Student: The only phenylalanine in this site sits on a helix of the target, a type I restriction modification DNA specificity domain-containing protein. I'd like to see what a minibinder makes of it.

The target sequence, possibly just one domain, is: MGSEGFFRCFQIPIHKKYQIKNKEIQEYGNFKVVDQGQNLIAGYSNDKHKIFSNFPVIVFGDHTTVLKYVDFDFVVGADGTKLLSNKEGDLLYLYYYLVENNIEQEGYKRHFSILKQISVMLPELPEQQKIAKFLSSIDKRIASVSEEVEGMEGFKKGLLQGMFV

The starting binder is: MEEEEREEALEILEDLREALEDGFPSEYLREIIRKRFDKVEKRLEKELEKKGGGGKKVRETLKMFRFMKDALREQSE

Tutor: That residue is the target's F134. The binder has 77 residues, so any higher number belongs to the target. All the structures and binding changes here are computed, not measured in a lab. The starting design has no reliably predicted placement on the target.

Student: What happens with S26N, in a loop, and F65A, in helix 3?

Tutor: Predicted affinity is lower, though neither design settles into a trustworthy pose, so contacts cannot explain it. The start remains the current lead.

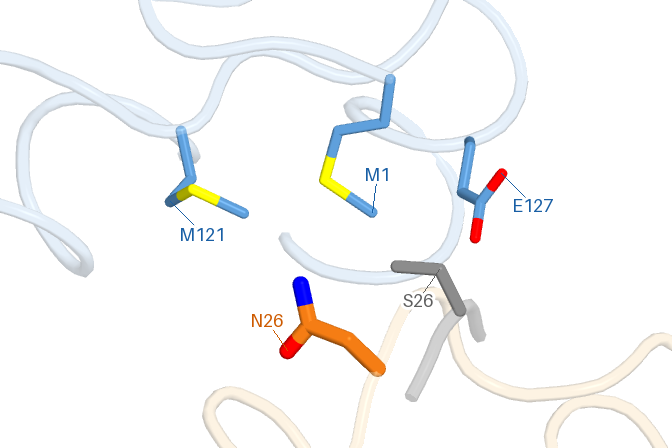
S26N near the target's M1, M121 and E127, with the old side chain gray, the new one orange and target residues blue. The close-ups each come from a single predicted structure, whose polar contacts are dashed; only those that persist from model to model count as bonds in the text.

Student: And E8L, in helix 1, with S26H?

Tutor: That pair is predicted to weaken binding. The placement is still uncertain, leaving no dependable contacts to interpret.

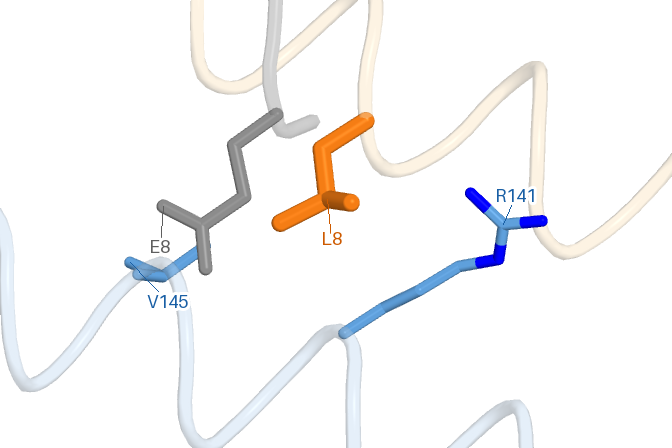
E8L near the target's R141 and V145, with the old binder laid onto the new pose.

Student: How about S26Y with I33D, in helix 2?

Tutor: It is computed to be unfavorable. Aspartate puts a charge where a hydrophobic side chain was, but without a credible pose the cause stays unknown.

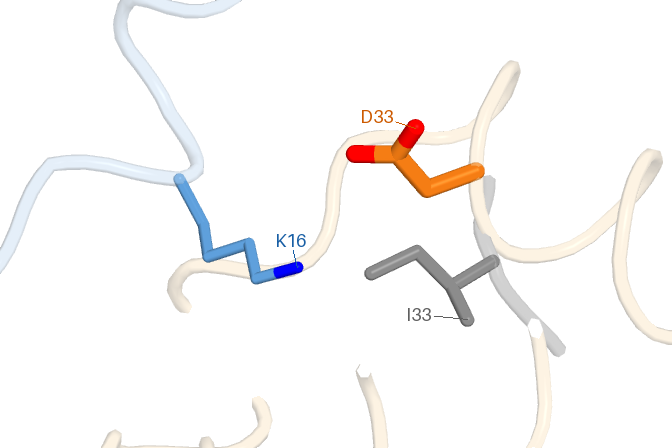
I33D near the target's K16, with the old binder laid onto the new pose.

Student: What do K35R and E47L do in helix 2?

Tutor: The modelled interface improves, and this design becomes the current lead. A convincing pose appears, in which R35 hydrogen-bonds to the backbone of the target's E100 and L47 rests against S146 and V149. Leucine plausibly suits that valine better than glutamate does, though the two mutations share the credit.

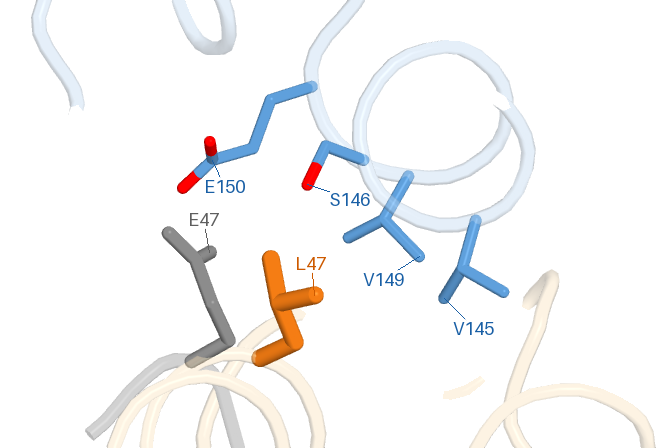
E47L with the target's V145, S146, V149 and E150.

Student: Suppose the current lead takes K50I, in a loop, and V58Y, in helix 3.

Tutor: Predicted affinity is far lower. In the lead, K50 forms a salt bridge with the target's E150 and V58 lies against V145; now the whole pose becomes unreliable. Isoleucine cannot pair with a charge, and tyrosine may be too bulky for the valine's place.

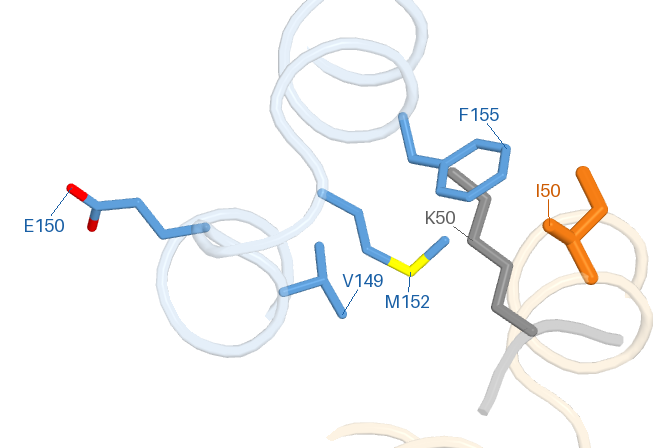
K50I near the target's V149, E150, M152 and F155.

Student: What about E8S with K57A?

Tutor: These are predicted to weaken binding. E8 gives up its salt bridge to the target's R141. Helix 3's K57, despite sitting near that same positive charge, hydrogen-bonds to S144, lies along V145 and pairs with E148, whereas alanine only grazes the surface. Both replacements seem too short, and neither is charged.

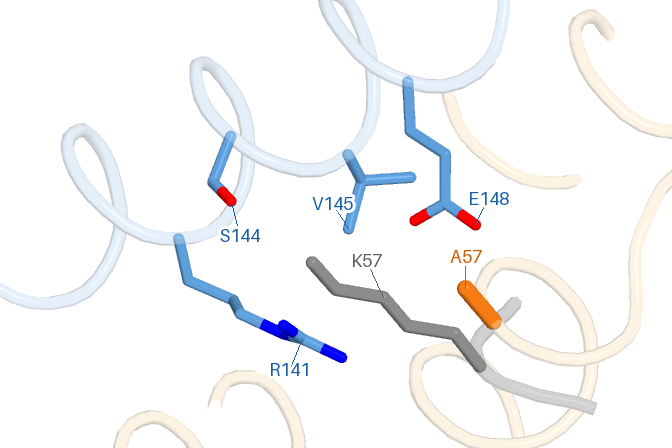
K57A with the target's R141, S144, V145 and E148.

Student: And E8D with S26G?

Tutor: The modelled interface deteriorates. Aspartate keeps the charge but hardly reaches R141, and glycine loses serine's contact with the target's M1. The salt bridge from position 8 appears to need glutamate's length.

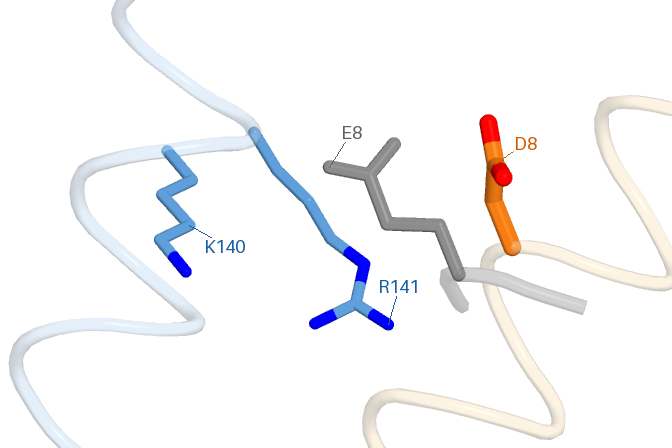
E8D with the target's K140 and R141.

Student: How do E5D and A19I fare in helix 1?

Tutor: They are predicted to strengthen binding greatly, giving a new current lead. A19 has no consistent partner, but I19 reaches the target's K130 and F134. D5 keeps the backbone hydrogen bond to R141 and no longer sits close to the negative E148. Added hydrophobic contact and reduced repulsion could both contribute.

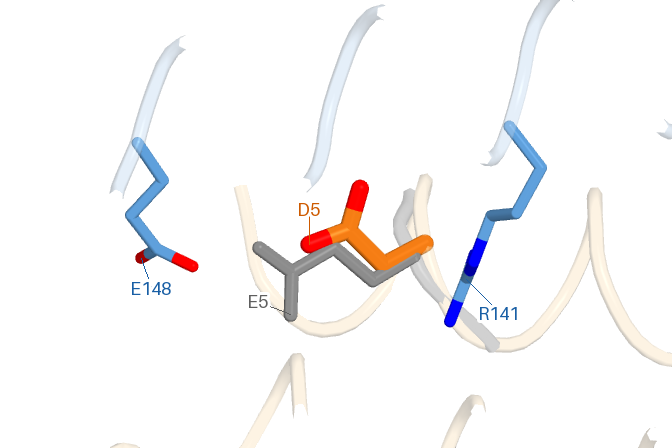
E5D with the target's R141 and E148.

Student: What comes of P25N, R36H, V58W and T61Y together?

Tutor: They are computed to be strongly unfavorable, and no dependable pose remains. In the lead, P25 touches the target's E127, while R36 lies on Y96 and L135 and pairs with E100 and D139. V58 and T61 meet V145, and T61 also hydrogen-bonds to R141. Large rings may crowd helix 3, but any of the four mutations could be responsible.

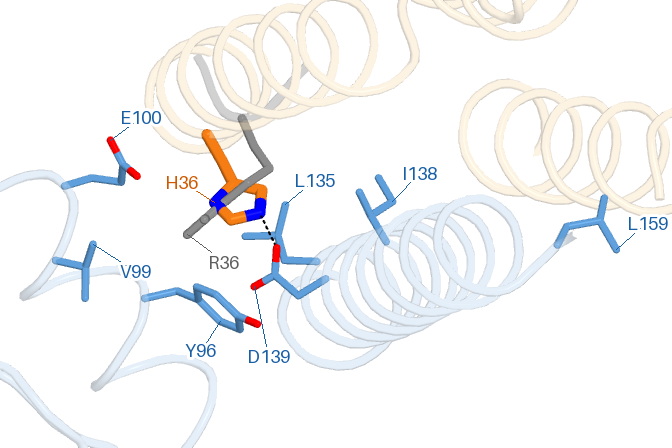
R36H near the target's Y96, V99, E100, L135, I138, D139 and L159.

Student: And A9S, I32V, K50D and F65D?

Tutor: The modelled interface deteriorates sharply. S9, like alanine, only brushes R141. V32 loses most of isoleucine's packing against the target's Y97 and E100. D50 lets go of V149 and E150, and D65 abandons I138 and I142. Acids seem poorly matched to a glutamate and a hydrophobic patch, although their effects are not separated.

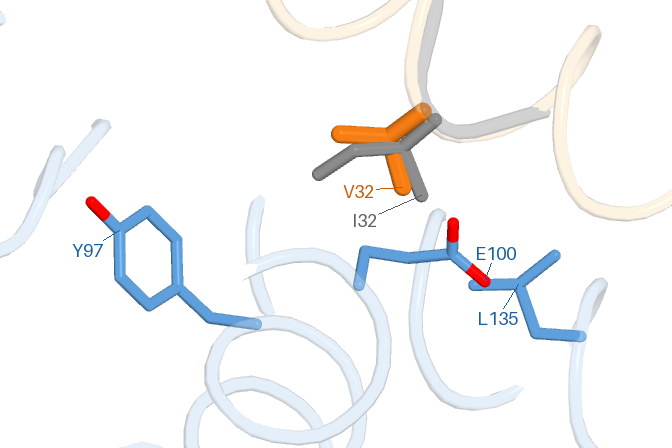
I32V with the target's Y97, E100 and L135.

Student: What does I12A do alongside R36E?

Tutor: Predicted affinity drops. Alanine loses I12's packing on the target's S137 and R141. E36 touches F134, L135 and I138, but trades the salt bridges for a like charge beside D139, which probably repels it. The pose also shifts, so the effects extend beyond these positions.

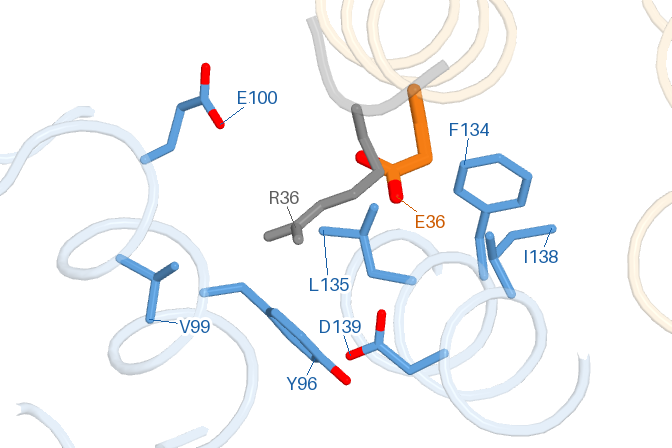
R36E with the target's Y96, V99, E100, F134, L135, I138 and D139.

Student: How about R36K with F65Y?

Tutor: This design is computed to be unfavorable. Lysine keeps L135 and the D139 salt bridge and adds I138, but loses Y96 and E100. Y65 holds I138 without I142. Perhaps lysine lacks a flat face to offer Y96, and tyrosine's hydroxyl fits poorly among isoleucines.

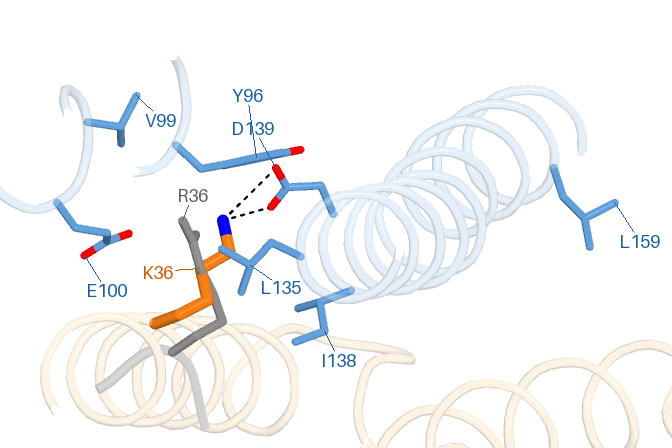
R36K with the target's Y96, V99, E100, L135, I138, D139 and L159.

Student: What happens with D22E, I32L, R36F and K57R?

Tutor: The set is predicted to strengthen binding and is carried forward as the current lead. F36 gives up arginine's salt bridges but packs against the target's Y96, L135, I138 and D139, suggesting that a nonpolar ring can replace the charge. R57 keeps lysine's contacts and forms a salt bridge with E148, though it lies near R141. E22 still pairs with K130 while approaching the negative E127, and L32 keeps E100 but leaves Y97. No single mutation can claim the gain.

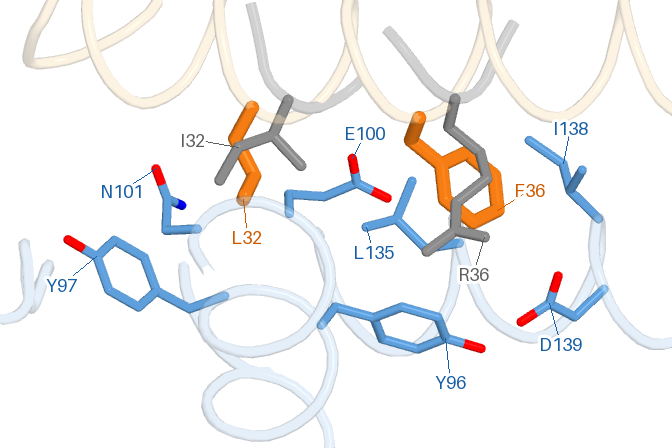
R36F and I32L with the target's Y96, Y97, E100, N101, L135, I138 and D139.

Student: And E22Y with G52L, in the loop before helix 3?

Tutor: Predicted affinity is lower. Tyrosine removes the like charge beside E127 but forfeits the K130 salt bridge. Leucine packs on the target's V149 and E153, where glycine only skims the surface. The lost charge pair may outweigh that, or the loop may need glycine's flexibility.

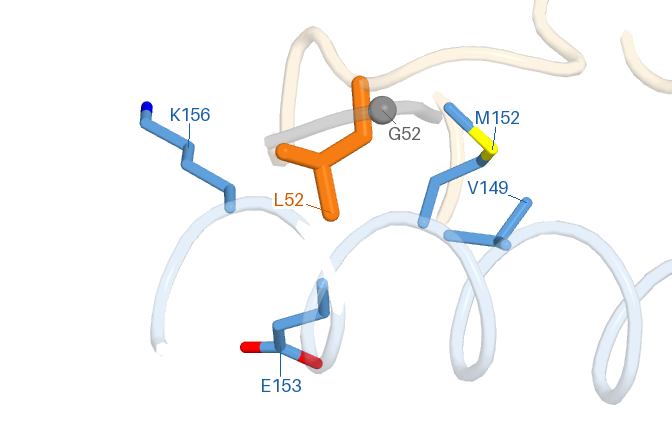
G52L with the target's V149, M152, E153 and K156.

Student: What do L16H and Y28F change?

Tutor: Predicted binding is essentially unchanged, so the current lead stays. H16 keeps leucine's contact with the target's F134, adds K133 and hydrogen-bonds to S137. In helix 2, F28 still lies on Y97 and M121, but has no hydroxyl to bond with N101. These changes may cancel, or each may matter little.

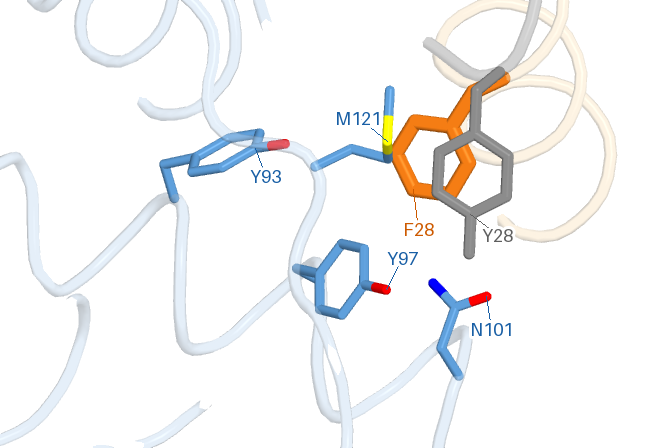
Y28F with the target's Y93, Y97, N101 and M121.

Student: How does I19N with R43K turn out?

Tutor: The modelled interface deteriorates. Asparagine scarcely meets F134, while isoleucine covers both it and K130. In helix 2, K43 rests on I142 instead of forming arginine's salt bridge to D139. The aromatic ring probably prefers a nonpolar neighbor, and lysine may lack the reach for D139.

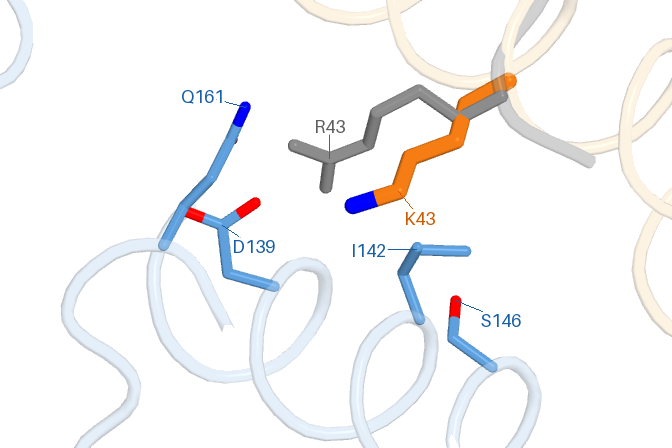
R43K with the target's D139, I142, S146 and Q161.

Student: And D5E with G52A?

Tutor: They are predicted to weaken binding. E5 keeps the backbone hydrogen bond to R141 but loses aspartate's salt bridge, while A52 gains contact with E153. That fits the earlier gain with E5D, and also a loop that prefers glycine; the pairing leaves the cause open.

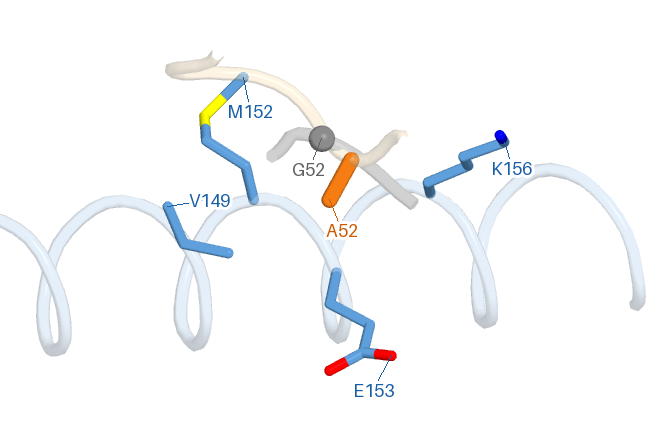
G52A with the target's V149, M152, E153 and K156.

Student: Which design is best overall?

Tutor: The one carrying E5D, A19I, D22E, I32L, K35R, R36F, E47L and K57R. Its interface is confidently modelled, and its predicted affinity is far higher than the start's.

Its sequence is: MEEEDREEALEILEDLREILEEGFPSEYLRELIRRFFDKVEKRLEKLLEKKGGGGKRVRETLKMFRFMKDALREQSE

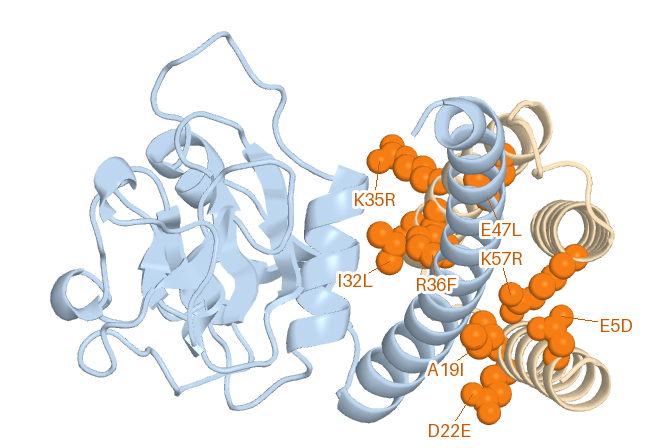
The whole final complex, with the target pale blue, the binder pale orange and side chains that differ from the start as orange spheres.

Student: So what does this target want from a binder?

Tutor: The predictions favor a hydrophobic center, bearing in mind that no mutation appears alone. The binder's I12, L16, I19 and F37 gather around the target's F134. Its F36, V40, L44 and F65 cover the stretch from L135 to I142, and L47 and V58 meet V149 and V145. Toward the other side, the binder's Y28 lies on Y97 and M121, and L29 on Y93, P123 and I131.

Around that center they favor polar side chains of the right length: the binder's D5 and E8 for R141, an acid at 22 for K130, R35 for the E100 backbone, R43 for D139 and R57 for E148.

They disfavor small or polar replacements at binder positions 12, 19 and 65, acids at 36 and 50, large aromatics at 58, and replacing the loop's G52.